How swaps in a nanobody's binding loops play out against an Xre/MbcA/ParS-like antitoxin domain

The target is the antitoxin Xre/MbcA/ParS-like toxin-binding domain-containing protein from Alcaligenaceae, possibly one domain of a longer chain, and the binder is a nanobody.

Target sequence: MSTTALLEEQRRVKEIARQIFGNEQKTTRWFTTPKERFGGRSPQQMSETTEGLQQVEQLLIALQEGYF

Starting binder: QVQLQESGGGLVQAGGSLRLSCAASGSIISISVAGWYRQAPGKEREFVAGISRSGRTNYADSVKGRFTISRDNAKNTVYLQMNSLKPEDTAVYYCAVLETGVENGLYLEESDYDYWGQGTQVTVSS

Co-folded model of the target and the binder:
Amino acid sequence: MSTTALLEEQRRVKEIARQIFGNEQKTTRWFTTPKERFGGRSPQQMSETTEGLQQVEQLLIALQEGYF
Amino acid sequence: QVQLQESGGGLVQAGGSLRLSCAASGSIISISVAGWYRQAPGKEREFVAGISRSGRTNYADSVKGRFTISRDNAKNTVYLQMNSLKPEDTAVYYCAVLETGVENGLYLEESDYDYWGQGTQVTVSS
Repeated sequence: MSTTALLEEQRRVKEIARQIFGNEQKTTRWFTTPKERFGGRSPQQMSETTEGLQQVEQLLIALQEGYF
Repeated sequence: QVQLQESGGGLVQAGGSLRLSCAASGSIISISVAGWYRQAPGKEREFVAGISRSGRTNYADSVKGRFTISRDNAKNTVYLQMNSLKPEDTAVYYCAVLETGVENGLYLEESDYDYWGQGTQVTVSS
């Protein structure tokens, strides 16, 4: 994935999070807060690679949809 | 500012029941997800039960079938009915609330919640 494509995917994933968390401030806090599930990395840090961004998106989908 | 107040804790014999309440007050808009956590002496805090705005519930394996989480949205209050209590259920129980549109609390970490209560002691004697 090119750098431009990664940036556009980051924006798309952040918009998913904004819809879940309801405002920019809560969304930014979620993205910048280290997560134990990411080994102490934040979602923002995970999002620096294509594979990490996919994991962030998968987590957001799980939070929104509920498994089951 | 939002305040969470737990109540209903106490001392109970094994096999007994308790009902915990968590009332949210202050400038709260609505509760999206509420959860109950517990911390026994010398142990890390652990998830017990969660409930979403739509009423979807999730439980830790150790309490499934014995504990029931419920909510009263009109009162901004969340409940934990604890039946068939065991000595290993002895802990301080905390409620936590998130005001967003999350539907599955199993994927939340403690840092994701907006507000935490001060805790209520539950002691189960053998």

Every structure and every binding result below was computed from modeled complexes of the two proteins; nothing here was measured.

The first round was a single swap in the binder's CDR3, Y107→R. In the starting design, Y107 lay against the target's L59, A62, L63 and Y67, a mostly greasy patch. Predicted effect of Y107→R in the binder: it weakens binding to the target. The model couldn't settle on a placement for the variant, so there are no new contacts to read. A likely reason is that a charged arginine is a poor replacement for an aromatic ring on a greasy surface. The starting design stayed the parent.

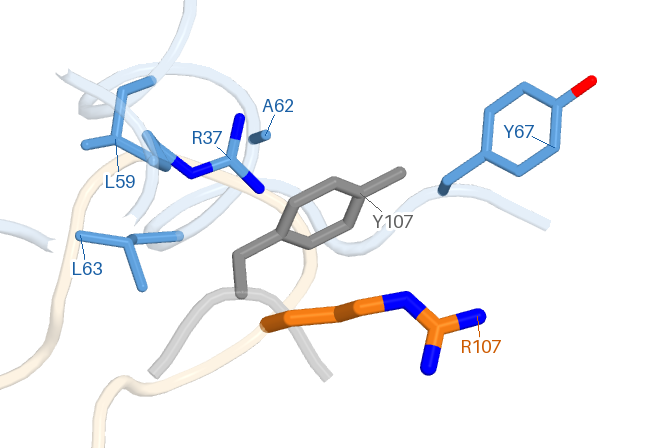
Close-up of Y107→R, with the old side chain in gray, the new one in orange and the target's R37, L59, A62, L63 and Y67 in blue; the variant is laid onto the earlier pose. Each close-up shows one of several predicted models, with close polar atoms joined by dashes; the description keeps to bonds found in a majority of the models.

Next came Y107→R/S111→L/D112→S, all in CDR3. Y107 sat as before, S111 only grazed the target's T33, P34 and K35, and D112 formed a salt bridge with the target's K35. Model says Y107→R/S111→L/D112→S weakens the interface with the target. Again no reliable placement came out. Serine can't replace the charge that D112 offered K35, which may have added to the arginine problem, but the three swaps can't be separated here. The parent didn't change.

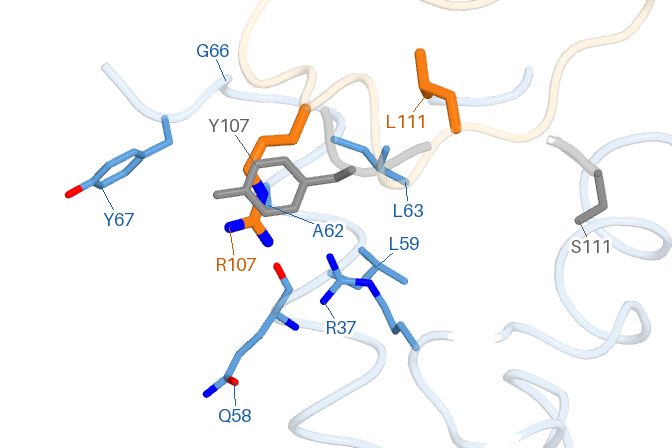
Close-up of Y107→R and S111→L laid onto the earlier pose, with the target's R37, Q58, L59, A62, L63, G66 and Y67.

Then E99→D/T100→S/G105→L, also in CDR3. E99 made a salt bridge with the target's K26, T100 rested on F21, and G105 had no lasting contact. When you put E99→D/T100→S/G105→L into the binder, predicted affinity for the target rises, and by a lot. The whole pose shifted. D99 now bonded to K26 through its backbone, S100 touched F21 only lightly, and L105 reached I20 and L63. V102 moved from L63 to I20, while E103 and N104 gave up backbone bonds to L63. The new greasy contact from L105 probably helped, though the trio was only tested together. This design became the parent.

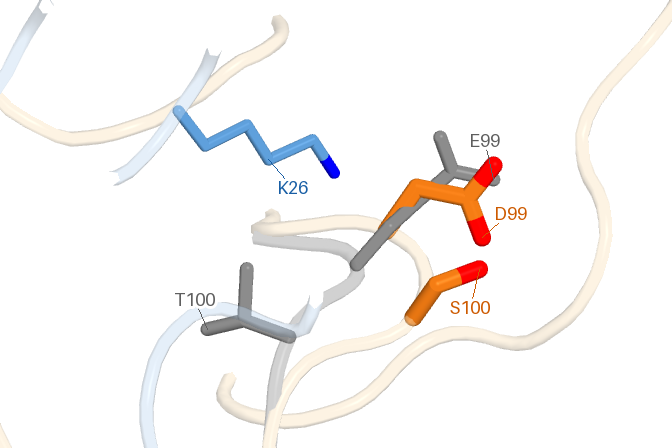
Close-up of T100→S and E99→D near the target's K26, with the old binder laid onto the new pose.

The following round paired N58→L in CDR2 with L106→W in CDR3. N58 made only faint contact with the target's G66 and F68, and L106 held a backbone-to-backbone hydrogen bond with L63. For N58→L/L106→W, predicted binding to the target is far lower. The model gave no trustworthy placement. Tryptophan is much bulkier than leucine, so crowding is a fair guess, but the pair doesn't say which swap did the harm. The parent stood.

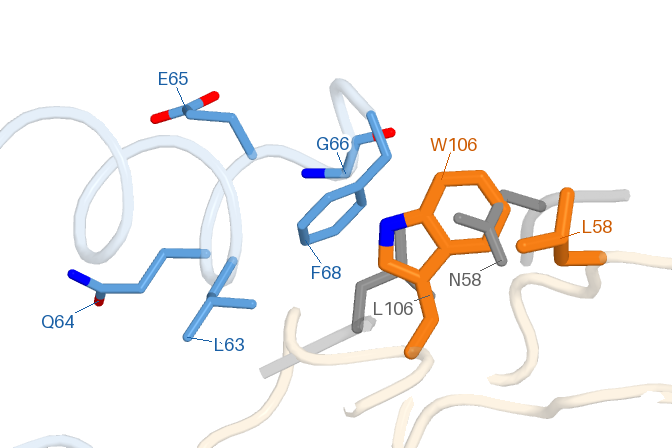
Close-up of L106→W and N58→L beside the target's L63, Q64, E65, G66 and F68.

L106→F followed on its own, at that same backbone bond to L63. Predicted effect of L106→F in the binder: it weakens binding to the target. F106 kept the bond, but contacts elsewhere went missing: R56's side-chain bond to the backbone of Q64, V102's backbone bond with I20, and E109's salt bridge with K35. The stiff, bulky ring may have nudged the loop out of place. The parent stayed put.

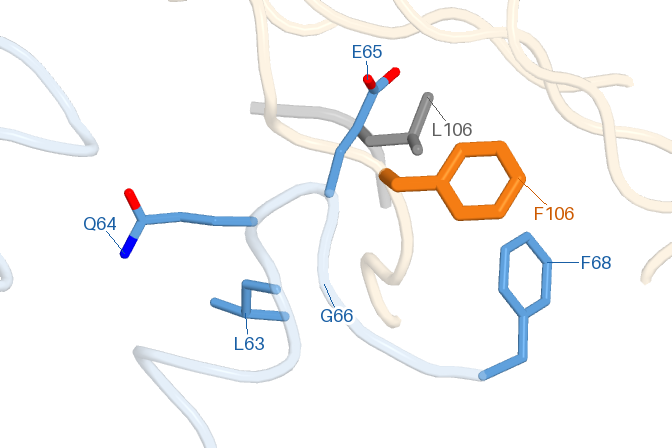
Close-up of L106→F beside the target's L63, Q64, E65, G66 and F68.

The next round was G101→Q/L106→M in CDR3. G101 brushed I20 and F21, and L106 was still bonded to L63 through its backbone. Model says G101→Q/L106→M strengthens the interface with the target. M106 kept that bond and also lay against G66, while Q101 had no lasting contact. R56 now bonded to and rested on G66, and the S100 side chain bonded to the backbone of I20; V102's backbone bond with I20 was lost. Methionine is slimmer and more flexible than phenylalanine, which may be why it was tolerated, but neither swap was tested alone. Both carried forward into a new parent.

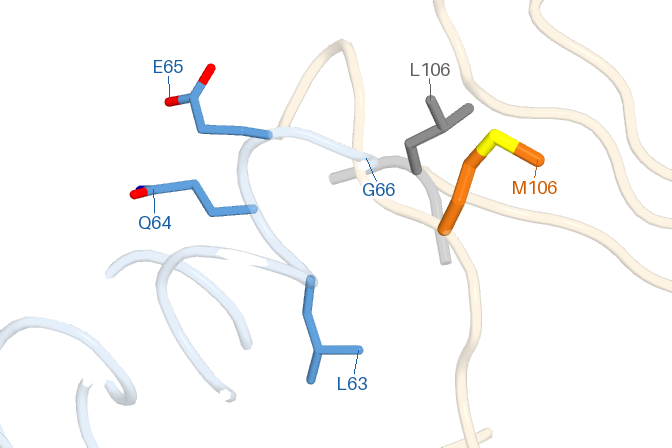
Close-up of L106→M beside the target's L63, Q64, E65 and G66.

After that came L98→G/S100→K/E109→V in CDR3. L98 rested on F21, S100 bonded to the backbone of I20, and E109 lay along K35 and E36 with its side chain bonded to the backbone of E36 and R37. When you put L98→G/S100→K/E109→V into the binder, predicted affinity for the target falls a long way. No dependable placement was found. Valine can't make the hydrogen bonds that E109 made, which is one likely cost among three swaps. The parent was kept.

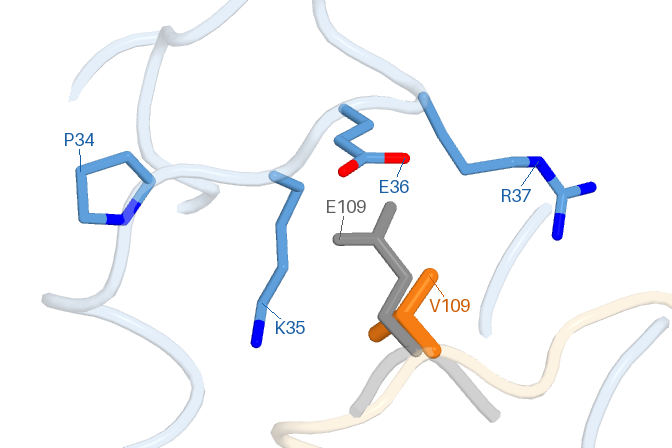
Close-up of E109→V laid onto the earlier pose, with the target's P34, K35, E36 and R37.

Position 109 came up again in E109→I/S111→A/D112→E, all in CDR3. E109 had the contacts just described, S111 lightly touched R29, T33, P34 and K35, and D112 had a salt bridge to K35 and a hydrogen bond to W30. For E109→I/S111→A/D112→E, predicted binding to the target is far lower. The pose was again unresolved. Isoleucine, like valine, is greasy and can't replace glutamate's hydrogen bonds, though the longer acid at 112 may also have hurt. The parent was unchanged.

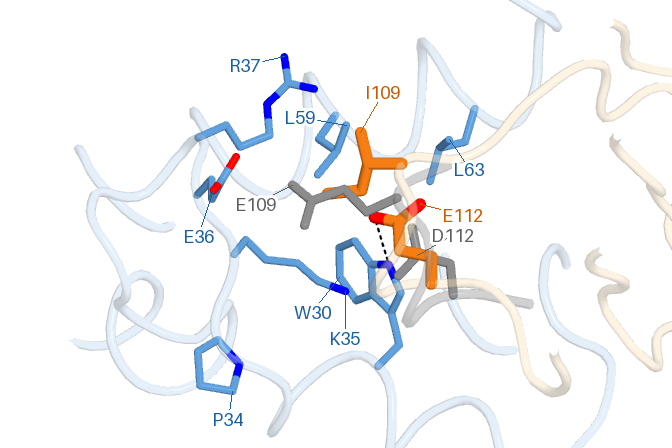
Close-up of D112→E and E109→I with the target's W30, P34, K35, E36, R37, L59 and L63.

Then a lone CDR2 swap, N58→Q, at a residue that now had no lasting contact with the target. Predicted effect of N58→Q in the binder: it strengthens binding to the target. Q58 didn't gain a lasting contact either. The changes were elsewhere: S100 came to rest on F21, and Q101 picked up both a backbone-to-backbone bond with I20 and contact with its side chain. In exchange, R56 lost a bond to the backbone of E65, L98 came off F21, and S100 dropped its bond to I20. The contacts don't show how position 58 would cause this. N58→Q was kept, giving a new parent.

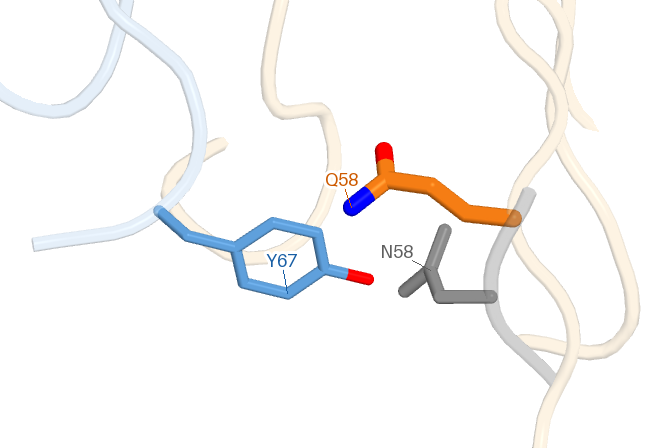
Close-up of N58→Q with the target's Y67.

Q101→S tested the residue that had just gained those contacts with I20. Model says Q101→S greatly weakens the interface with the target. S101 touched nothing lasting, and the pose shifted: L98 went back to F21, S100 bonded to I20 again, V102 moved from L63 to I20, and E103 lost its backbone bond with L63. Serine is probably too short to cover I20 as glutamine did. The parent held.

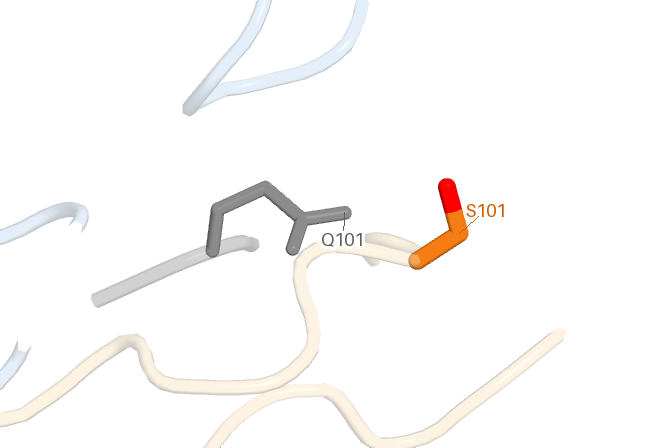
Close-up of Q101→S with the old binder laid onto the new pose; no target residue is close enough to be drawn.

Next was R56→Q/L98→V/S100→V, one swap in CDR2 and two in CDR3. R56 lay against Y67, L98 lightly touched F21, K26 and R29, and S100 rested on F21. When you put R56→Q/L98→V/S100→V into the binder, predicted affinity for the target falls steeply. Q56 bonded to the backbone of G66, V98 only grazed K26, and V100 covered both I20 and F21. N104 lost its contact with G66. Glutamine is shorter than arginine and uncharged, so losing the cover over Y67 may matter, but the contacts don't fully explain so large a drop. The parent remained.

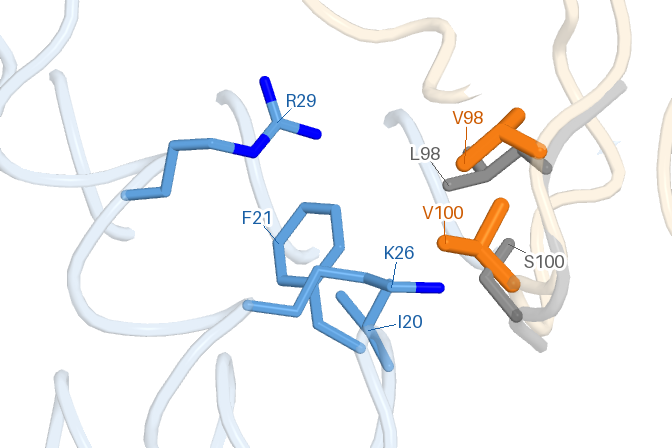
Close-up of S100→V and L98→V with the target's I20, F21, K26 and R29.

D112→H came alone. D112 bonded to R29 through its backbone and made a salt bridge with K35. For D112→H, predicted binding to the target is far lower. H112 lay against R29, W30 and T33 and still hydrogen-bonded to K35, but the pose shifted, and both S100's contact with F21 and Q101's hold on I20 were lost. Histidine lacks aspartate's firm negative charge, which likely matters between two basic residues. The parent stayed.

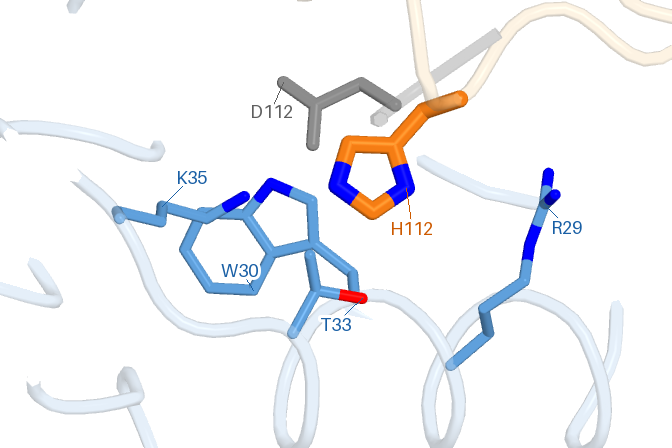
Close-up of D112→H with the target's R29, W30, T33 and K35.

D99→E/E109→R was another CDR3 pair. D99 bonded to K26 through its backbone, and E109 still held K35, E36 and R37. Predicted effect of D99→E/E109→R in the binder: it weakens binding to the target severely. No believable placement emerged. An arginine at 109 would put positive charge near the target's K35 and R37, a plausible source of repulsion, though D99→E came along with it. No change of parent.

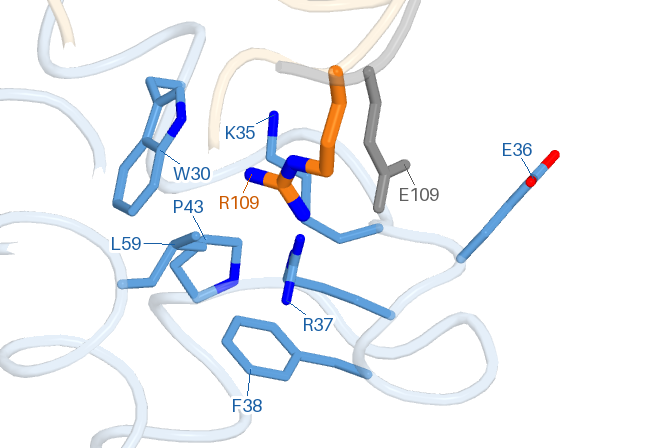
Close-up of E109→R laid onto the earlier pose, with the target's W30, K35, E36, R37, F38, P43 and L59.

R56→G/D99→G stripped two side chains, the one lying on Y67 and the one next to that backbone bond to K26. Model says R56→G/D99→G greatly weakens the interface with the target. G99 kept the backbone bond, while G56 touched nothing lasting. The missing arginine side chain is the visible loss, but removing the acid near K26 may count too. The parent was retained.

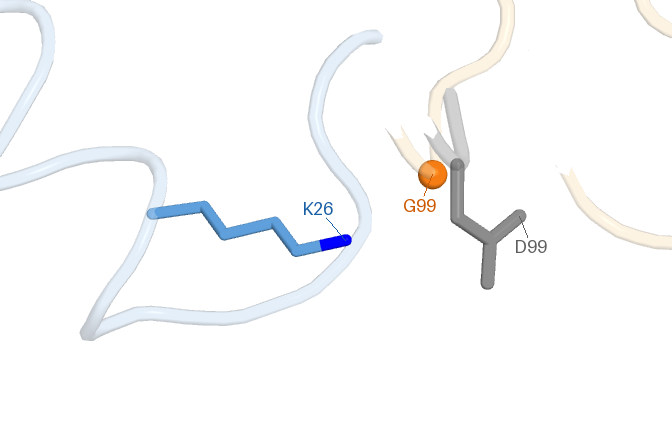
Close-up of D99→G with the target's K26.

V102→I/Y107→F were two conservative CDR3 swaps. V102 sat on L63, and Y107 covered R37, L59, A62 and L63. When you put V102→I/Y107→F into the binder, predicted affinity for the target falls sharply. That's odd on paper, because I102 added I20 and F21, and F107 added F68. The contacts don't explain it; a lost tyrosine hydroxyl or an oversized isoleucine are only guesses. The parent stood again.

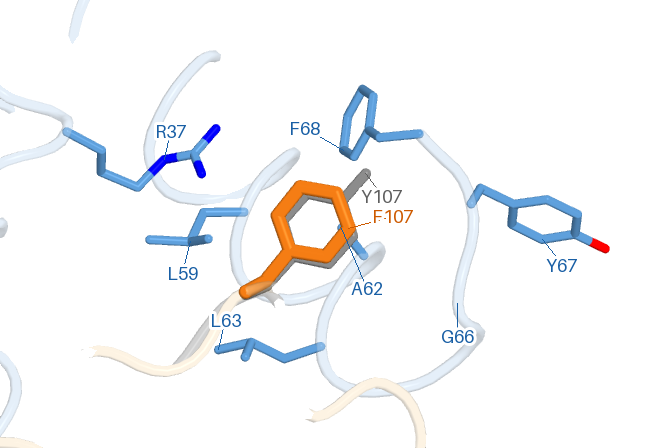
Close-up of Y107→F with the target's R37, L59, A62, L63, G66, Y67 and F68.

Q58→R/D99→E/S100→N mixed CDR2 and CDR3. Q58 had no lasting contact, D99 had its backbone bond to K26, and S100 rested on F21. For Q58→R/D99→E/S100→N, predicted binding to the target is far lower. E99 kept the backbone bond, and N100 bonded to the backbone of I20 instead of covering F21. The pose shifted, and Q101 lost I20 while V102 lost L63. Bulkier side chains may have disturbed the loop, but the trio hides which one. The parent was untouched.

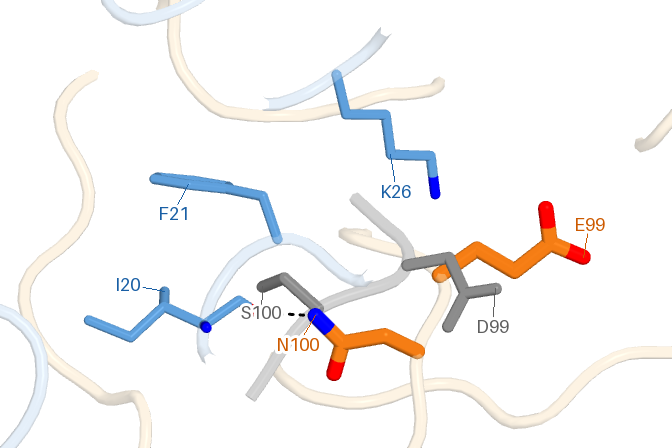
Close-up of S100→N and D99→E with the target's I20, F21 and K26.

Last came D99→L/L108→K/Y113→L in CDR3. D99 had the K26 bond, L108 rested on L63, and Y113 lightly touched R29. Predicted effect of D99→L/L108→K/Y113→L in the binder: it weakens binding to the target drastically. The model couldn't place it with any certainty. A charged lysine is a poor match for greasy L63, and leucine at 99 removes an acid near K26; either could be to blame. The parent didn't move.

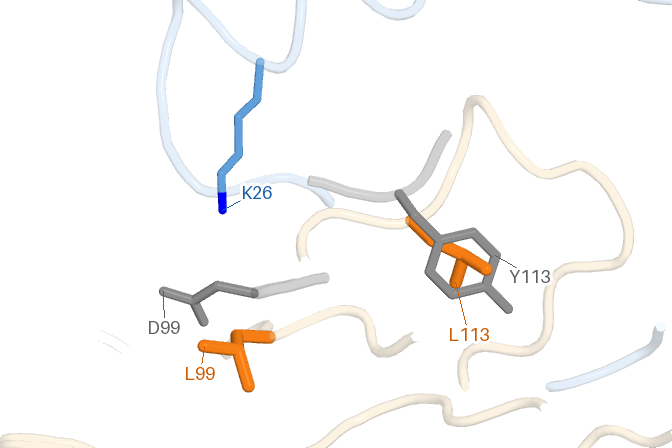
Close-up of D99→L and Y113→L with the target's K26.

So the best design overall is the one that came out of the N58→Q round. It carries N58→Q, E99→D, T100→S, G101→Q, G105→L and L106→M, and is predicted to bind far better than the starting nanobody.

Final binder: QVQLQESGGGLVQAGGSLRLSCAASGSIISISVAGWYRQAPGKEREFVAGISRSGRTQYADSVKGRFTISRDNAKNTVYLQMNSLKPEDTAVYYCAVLDSQVENLMYLEESDYDYWGQGTQVTVSS

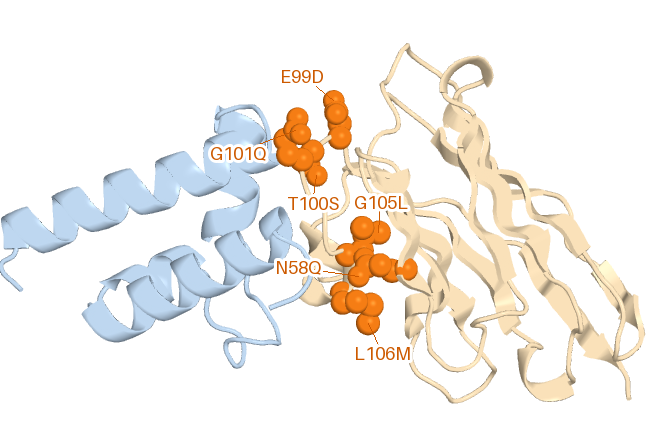
The whole final complex, target in pale blue and binder in pale orange, with the side chains that differ from the start shown as orange spheres.

What do the predictions favor on this target? Mostly a CDR3 that matches a greasy strip with a basic edge. Over L59, A62 and L63, keep Y107: arginine was worse on its own, and even phenylalanine did badly, though alongside V102→I. V102 and L108 also sit on L63, and greasy side chains look right there. At 101, glutamine covers I20 and serine alone was much worse. At 100, small serine rests on F21; valine, asparagine and lysine all came in losing combinations, so their share is unclear.

On the basic side, keep acids. D112 faces K35 and R29, and histidine alone was much worse. E109 holds the backbone of E36 and R37, and every round that replaced it failed, always with other swaps. D114 pairs with K26 and R29 but was never varied. D99 looks better than glutamate, glycine or leucine, again only from combinations.

At 106, avoid phenylalanine, and probably tryptophan; methionine came in with a gain. In CDR2, R56 seems worth keeping over Y67, and Q58 helped for reasons the contacts don't show. Above all, be wary of putting positive charge or extra bulk into CDR3, where small changes often shifted the whole pose.